Side-chain replacements in a minibinder against LppP

The target is LppP, a putative lipoprotein from Mycobacterium tuberculosis. Its binding site is a stretch of strands and neighbouring loops, where hydrophobic side chains lie among charged and polar ones. The binder is a helical miniprotein of 88 residues. Every structure here is computed, and every binding outcome is inferred from those models without measurement.

Target sequence: CAWKPPTTRPSPPNTCKDSDGPTADTVRQAIAAVPIVVPGSKWVEITRGHTRNCRLHWVQIIPTIASQSTPQQLLFFDRNIPLGSPTRNPKPYITVLPAGDDTVTVQYQWQIGSDQECCPTGIGTVRFHIGSDGKLEALGSIPHQ

Starting binder sequence: MSEREELLNFIRRLLKERGISEEKINRLVEEVRRDLEAASGLTEADKEEILEKLKAAEKRIPADPDAPEIVRAIVNFMIQKIIPRKHQ

Predicted structure:
Amino acid sequence: CAWKPPTTRPSPPNTCKDSDGPTADTVRQAIAAVPIVVPGSKWVEITRGHTRNCRLHWVQIIPTIASQSTPQQLLFFDRNIPLGSPTRNPKPYITVLPAGDDTVTVQYQWQIGSDQECCPTGIGTVRFHIGSDGKLEALGSIPHQ
Amino acid sequence: MSEREELLNFIRRLLKERGISEEKINRLVEEVRRDLEAASGLTEADKEEILEKLKAAEKRIPADPDAPEIVRAIVNFMIQKIIPRKHQ
């Protein structure tokens, strides 16, 4: 029998304008300011996103020479104003979860014990928003610092 | 045509449009093929997901010598996200 399940509802359309986010120059300068941690490599943007209210934006960067546990970094922006990174040092296994209205939820993972590089079992999340002082603020502790 | 071949063909076209030499394109495509083969357990749907991510990133990939490395980084990032979901 060739019955197909009903389709799920489509992803909501992106209602943010390009001008709501950081400009290409702003992003390039923010990336250039991140210290290189993998010799012979450079930081490159692999994906980005924003909150549903279009104010808090993020860009995820990794080295061009990368492993499964490659260090990664997030760069946050209040529209076109850089807010910096959530952690001083790059961390492996970063996943940005679907956005809230004004929060970005970030999942961090880490290897525990004899975990293989493919398959970290440590996991934790933290939410970020723009605080009342206009700066990036974590709602809770950043996991496994 | 398989999702792997569609992905590899998309990569070839993307890099050719950005002025990357045929030699570098062939080397990158072979590297990506090996990366995909080494990632045991990737389904056709997984490869489609990788292709869609690459399509979403396409306009941000520059027309310069770094484009192959950026493409490979995106593919490997997606493999690293997908494989843990399949580990039991």
């Amino acid at each position: 029998c060739a019955w197909k399940p009903p389709t799920t509802r489509p992803s909501p359309p992106n209602t943010c304008k390009d001008s709501d986010g950081p400009t290409a120059d702003t992003v390039r300068q923010a990336i250039a300011a991140v210290p290189i941690v993998v010799p012979g490599s450079k930081w490159v943007e692999i994906t980005r996103g924003h909150t549903r209210n279009c104010r808090l934006h993020w860009v995820q960067i990794i080295p061009t020479i990368a492993s499964q546990s490659t260090p990664q970094q997030l760069l946050f922006f209040d529209r076109n104003i850089p807010l910096g990174s959530p952690t001083r040092n790059p961390k492996p296994y970063i996943t940005v979860l679907p956005a809230g209205d004004d929060t970005v939820t970030v999942q961090y993972q880490w290897q525990i014990g004899s975990d293989q590089e493919c398959c970290p079992t440590g996991i934790g999340t933290v939410r970020f928003h723009i605080g009342s002082d206009g700066k990036l603020e974590a709602l809770g502790s950043i996991p496994h610092q | 045509m398989s999702e792997r071949e569609e992905l590899l063909n998309f990569i070839r076209r993307l890099l050719k449009e950005r002025g990357i030499s045929e030699e570098k394109i062939n080397r990158l495509v072979e590297e990506v093929r090996r990366d995909l083969e080494a990632a045991s357990g990737l389904t056709e749907a997984d490869k489609e997901e990788i292709l869609e991510k690459l399509k979403a990133a396409e306009k941000r990939i520059p027309a310069d010598p770094d484009a192959p490395e950026i493409v490979r980084a995106i593919v490997n990032f997606m493999i690293q996200k997908i494989i843990p979901r399949k580990h039991q």

At the start, binder helix 4 lays Ile70, Ala73, Ile74 and Phe77 across a hydrophobic patch formed by target Val44, Ile46 and Ile62. Binder Asp66 and Arg60 form salt bridges with target Lys42 and Glu45, respectively. Each variant is made from the running best, initially this design, and compared with it. All replacements are in the binder.

Variant 1. What does R60Y+K81E do to the binder's affinity for the target?
Result: It lowers the predicted affinity, so neither replacement is kept. On helix 3, Tyr60 still lies against target Glu45 and Arg48 but cannot form arginine's salt bridge. On helix 4, Glu81 gives up lysine's hydrogen bonds to target Thr95 and the Ile94 backbone. The binder also shifts, and its Gln80 loses its packing against target Gln68. The loss cannot be assigned to either replacement alone.

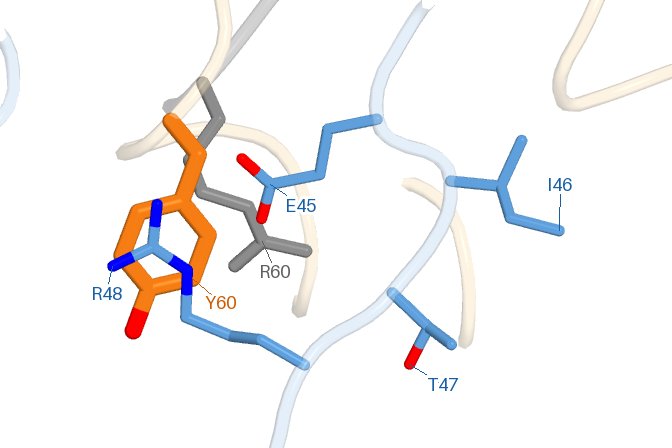
R60Y beside target Glu45 and Arg48, with the old side chain in gray, the new one in orange and target residues in blue. Each close-up shows one of several predicted models, with close polar atoms joined by dashes; only those that persist from model to model count as bonds in the text.

Variant 2. Could E69H+A73V weaken the interaction with the target?
Result: Yes, it is predicted to weaken it greatly, and the pair is dropped. Beforehand, Glu69 and Ala73 on helix 4 rest against target Thr64 and Ile62, respectively. Afterwards, the binder cannot be placed reliably. Branched valine may crowd a space that suits alanine, but the histidine could also be responsible.

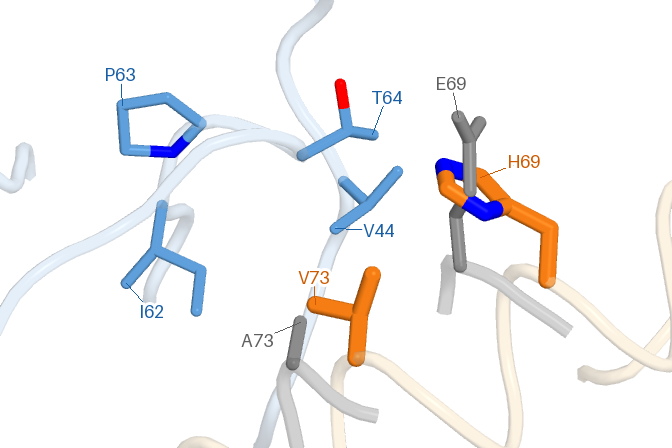
E69H+A73V near target Val44, Ile62 and Thr64.

Variant 3. Does F77Y raise binding?
Result: It does not; predicted binding is flat, and the starting design stays. Tyrosine preserves this helix 4 ring's contact with target Ile46 and Gln60, and adds a hydrogen bond to Gln60 as the binder shifts. The new bond may only repay the cost of taking the hydroxyl out of water.

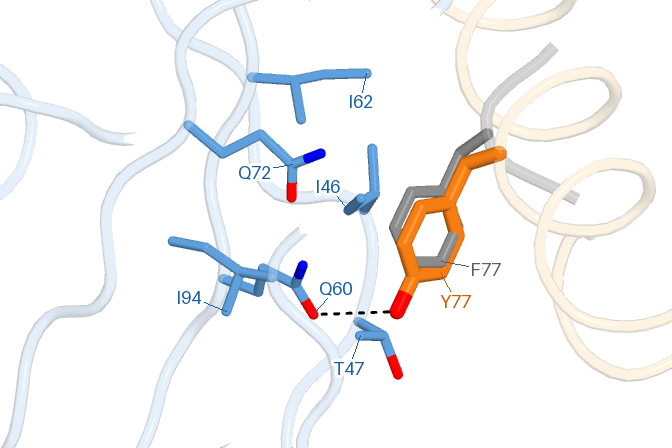
F77Y among target Ile46, Gln60 and Ile94.

Variant 4. What is the net effect on binding when the running best is given K53N?
Result: No net effect is predicted, and the replacement is left out. Lys53 on helix 3 only grazes target Thr47, and asparagine, in a shifted pose, grazes Ile46 and Thr47. Trading one marginal contact for another apparently matters little.

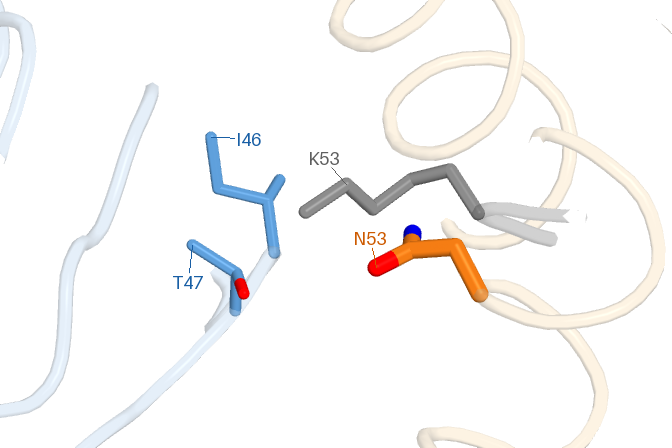
K53N near target Ile46 and Thr47.

Variant 5. Is E69L worth making?
Result: Probably, since a slight gain in binding is predicted, and this becomes the running best. Leucine sits against target Thr64 as glutamate did, and may suit the threonine's methyl group a little better. Binder Lys59 also gains a salt bridge to target Asp18, so the source of this small gain is uncertain.

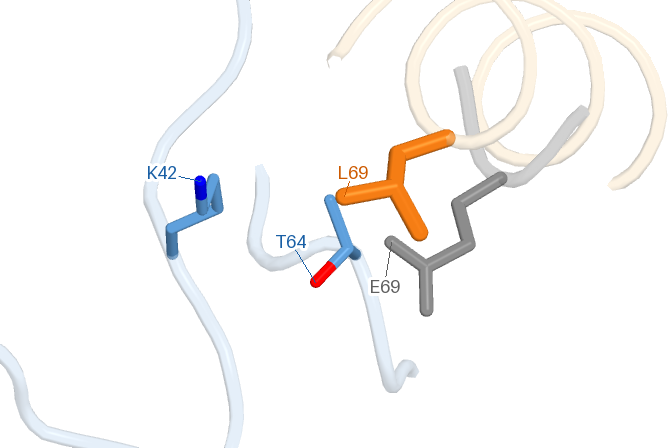
E69L near target Lys42 and Thr64.

Variant 6. Is it true that L69E+P84R would leave binding unaffected?
Result: No, predicted binding rises sharply, and both replacements are carried forward. Pro84, late in helix 4, only brushes target Cys118, whereas arginine reaches Tyr93 and Pro120 and hydrogen-bonds to Gln109. Position 69 returns to glutamate, still against target Thr64. P84R is thus the sole difference from the start and earns the credit for the advance over it. Its long chain and polar tip probably supply both packing and hydrogen bonding, and removing proline may also help the helix.

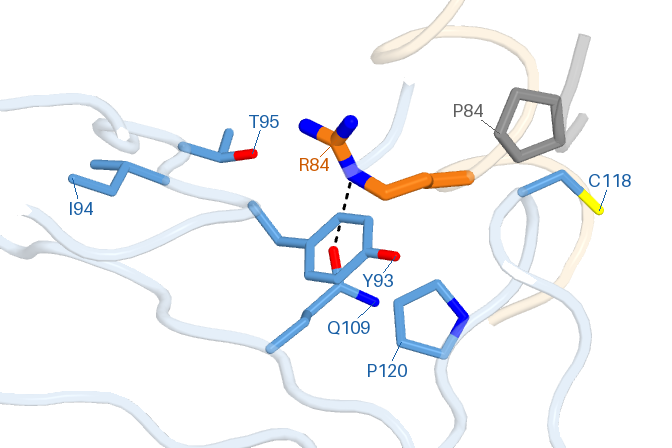
P84R among target Tyr93, Gln109, Cys118 and Pro120.

Variant 7. What does A57V+R60Q+E69L+Q88S do to affinity?
Result: It lowers the computed affinity steeply, and the running best stands. Gln60 lacks the salt bridge to target Glu45, and Val57 on helix 3 merely skims target Ile46 and Thr47. Leu69 hardly reaches target Thr64, while Ser88, at the binder's tail, has no lasting partner. The binder moves, separating its Lys59 from target Asp18 and its His87 from target Cys119. Several losses may add up here.

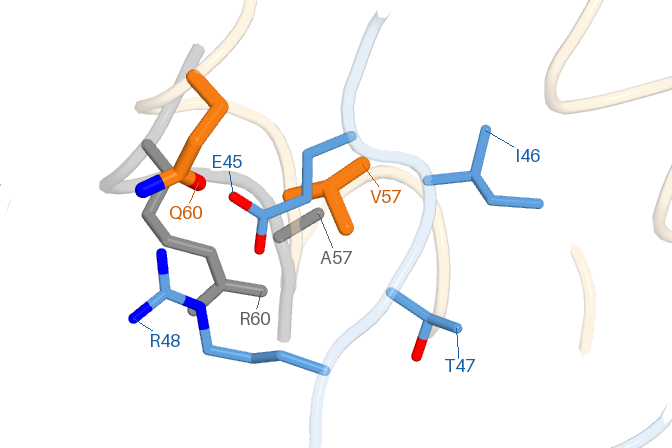
A57V+R60Q beside target Glu45, Ile46, Thr47 and Arg48.

Variant 8. Could K59N weaken the interaction?
Result: That is unlikely; binding is expected to stay similar, and Lys59 is retained. Asparagine at this helix 3 position loses the salt bridge to target Asp18. Either that bridge is worth little, as is common for exposed charge pairs, or new contacts from binder Arg60 to target Glu45 and binder Glu69 to target Thr64 compensate.

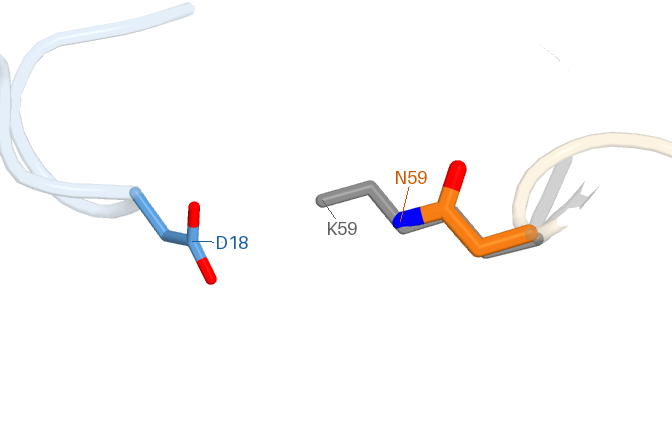
K59N near target Asp18.

Variant 9. Does A73W+R84F raise binding?
Result: It does not; predicted binding falls severely, and the pair is discarded. No dependable pose remains from which to read new contacts. Tryptophan may be too bulky where Ala73 meets target Ile62, and phenylalanine cannot reproduce arginine's hydrogen bond to target Gln109. Either or both could contribute.

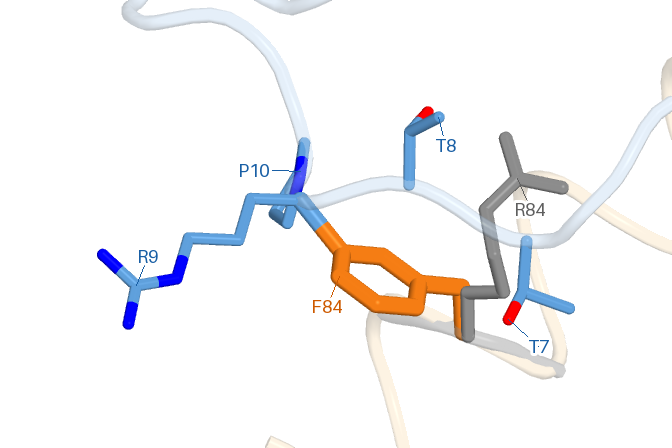
R84F near target Thr7, Thr8, Arg9 and Pro10, with the earlier binder overlaid on the variant's pose.

Variant 10. What is the net effect of I70R+H87Y on binding?
Result: A net loss is predicted, so neither is kept. On helix 4, Arg70 maintains contact with target Val44 and forms a salt bridge and a backbone hydrogen bond with Glu45, while binder Arg60 loses its own bridge to that residue. Tyr87 meets target Cys119 as histidine did. Plausibly, the variant just relocates a salt bridge while putting charge on a hydrophobic patch, though Tyr87 may share the blame.

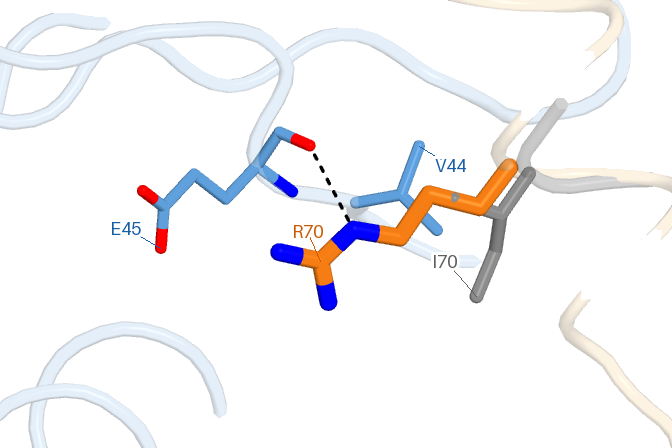
I70R beside target Val44 and Glu45.

Variant 11. Is R60Q worth making by itself?
Result: Probably not; binding is predicted to fall, and Arg60 stays. Glutamine touches target Glu45 and Arg48 without a salt bridge, and binder Arg84 loses its hydrogen bond to target Gln109. Charge need not be the explanation, because glutamine also offers less surface than arginine's broad, flat tip to lay against target Arg48.

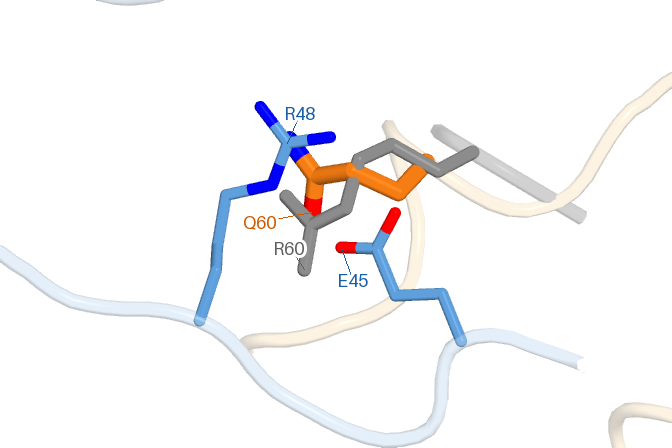
R60Q beside target Glu45 and Arg48.

Variant 12. Is it true that K24R+R60Y would leave binding unaffected?
Result: Yes, modelled binding is essentially unaffected, and the running best is unchanged. Position 24 on helix 2 makes no stable target contact with either side chain. Tyr60 stays against target Arg48, although the bridge to Glu45 and binder Arg84's bond to target Gln109 both disappear. Variant 11 loses those too, which suggests that a large, flat side chain at position 60 can make up for them.

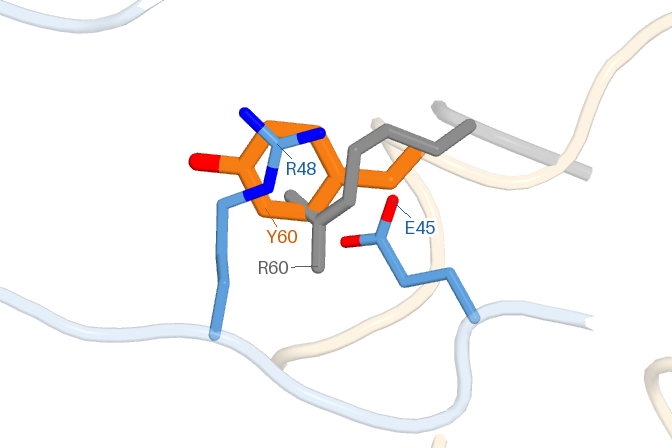
R60Y beside target Glu45 and Arg48.

Variant 13. What does R60E+I70W+R84M+Q88W do to affinity?
Result: It greatly lowers the predicted affinity, and the set is dropped. Glu60 pairs with target Arg48 but sits near the like charge of Glu45. Met84 still contacts target Tyr93 and Pro120 without bonding to Gln109. Trp70 and Trp88 lie against target Val44 and Thr121, respectively, while binder Glu69 and Phe77 lose their packing with target Thr64 and Gln60. Repulsion, added bulk and the missing arginine at position 84 are all possible causes.

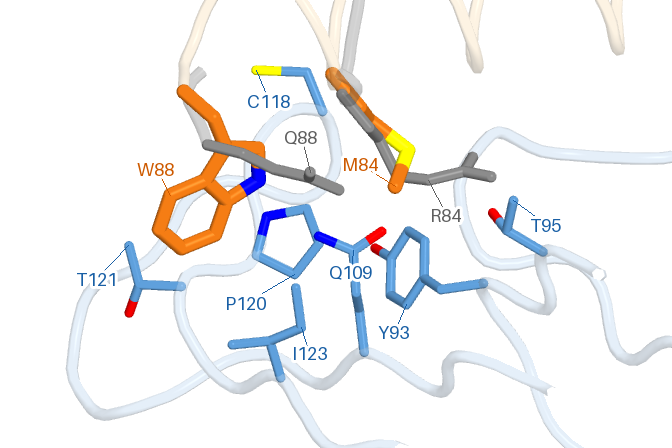
R84M+Q88W among target Tyr93, Gln109, Pro120 and Thr121.

Variant 14. Could A57Q+R60Y+F77Y+I83V weaken the interaction?
Result: That is unlikely; it is predicted to strengthen it, and all four enter the running best. Where Ala57 scarcely reaches target Ile46, glutamine lies along Glu45, Ile46 and Thr47 and hydrogen-bonds to Glu45. Tyr60 gives up the salt bridge but remains against target Arg48. Tyr77 keeps the ring's packing and bonds to target Gln60 and the Ile94 backbone, while Val83 stays marginal beside target Cys118. F77Y and R60Y bring no gain in variants 3 and 12, so Gln57 or the combination may be responsible, but no variant isolates the cause.

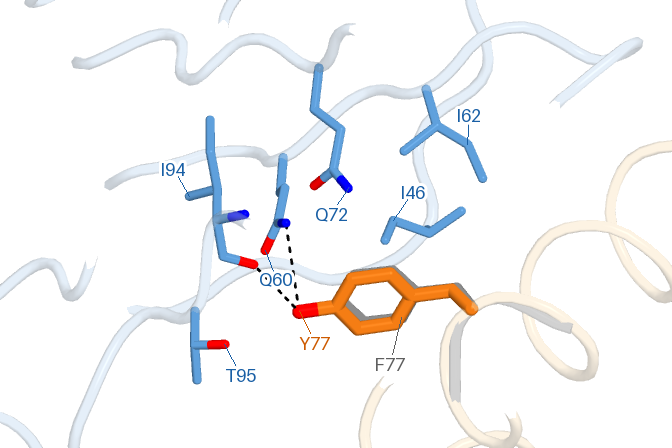
F77Y among target Ile46, Gln60, Ile62 and Ile94.

Variant 15. Does S40P+K81E raise binding?
Result: It does not; computed binding is level, and neither is adopted. Position 40 lies in a binder loop with no persistent target contact before or after. Lys81 now only brushes target Thr95, and glutamate settles against it. Unlike in variant 1, the lysine has no hydrogen bonds to lose, which may explain the tolerance.

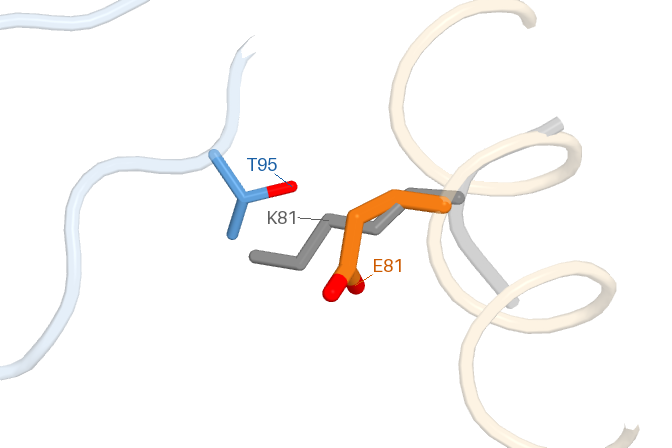
K81E beside target Thr95.

Variant 16. What is the net effect of K53Q+E69Y+A73M+Q88Y on binding?
Result: A net loss is expected, and the running best stands. Gln53 lacks the hydrogen bond that lysine now makes to target Thr47, and Tyr69 leaves target Thr64. Met73 spreads from target Ile62 onto Val44, Ile46 and Thr64, while Tyr88 bonds to target Gln109 and the Pro120 backbone. Added contacts do not guarantee a better fit: methionine may crowd the patch, though its effect is not isolated.

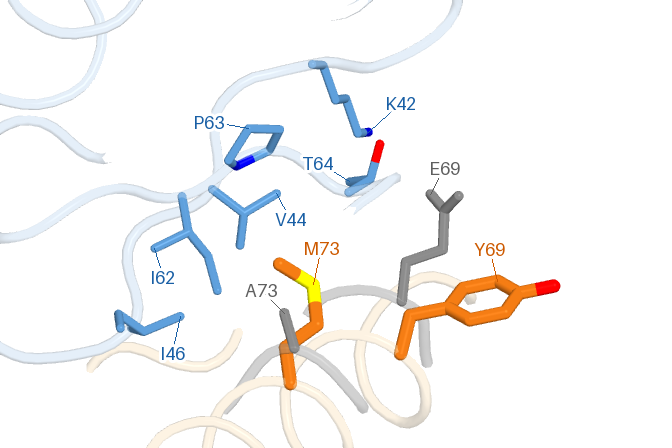
E69Y+A73M near target Val44, Ile46, Ile62 and Thr64.

Variant 17. Is K16R+M78W worth making?
Result: Not for binding; no change is expected, and the pair is left out. Position 16 on helix 1 stays out of steady contact with the target. On helix 4, Trp78 reaches target Thr47, which methionine does not, and binder Lys81 bonds to target Ile94 and Thr95. However, binder Ala73 and Tyr77 lose packing with target Ile62 and Gln60, so gains and losses may cancel.

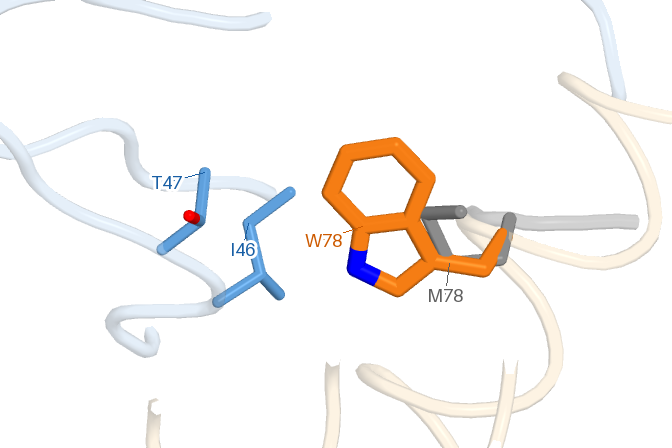
M78W near target Ile46 and Thr47.

The overall best is variant 14, which differs from the start by A57Q+R60Y+F77Y+I83V+P84R. It is predicted to bind far better than the starting design, and its interface is modelled with confidence.

Final binder sequence: MSEREELLNFIRRLLKERGISEEKINRLVEEVRRDLEAASGLTEADKEEILEKLKAQEKYIPADPDAPEIVRAIVNYMIQKIVRRKHQ

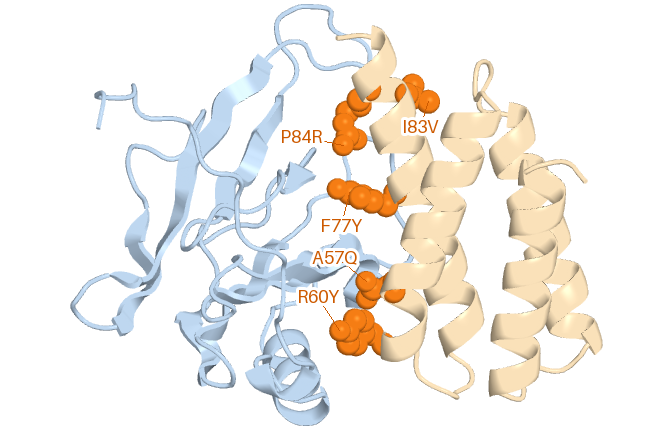
The final complex, with the target in pale blue, the binder in pale orange and side chains that differ from the start as orange spheres.

For this target, the predictions favor a helix that covers target Val44, Ile46 and Ile62 with hydrophobic Ile70 and Ile74, a small Ala73 and an aromatic ring at binder position 77. The clearest gain comes from arginine at binder position 84, reaching target Tyr93, Gln109 and Pro120. On helix 3, they favor arginine or tyrosine at position 60 against target Arg48, with Gln57 bonding to target Glu45 in the best combination. Binder Asp66, Glu69, Gln80 and His87 provide surrounding contacts, while the Lys59 salt bridge appears dispensable.

The predictions argue directly against glutamine at binder position 60. On the less certain evidence of combined replacements, they also discourage enlarging Ala73, placing arginine or tryptophan at 70, putting glutamate at 60, and exchanging Arg84 for a hydrophobic side chain.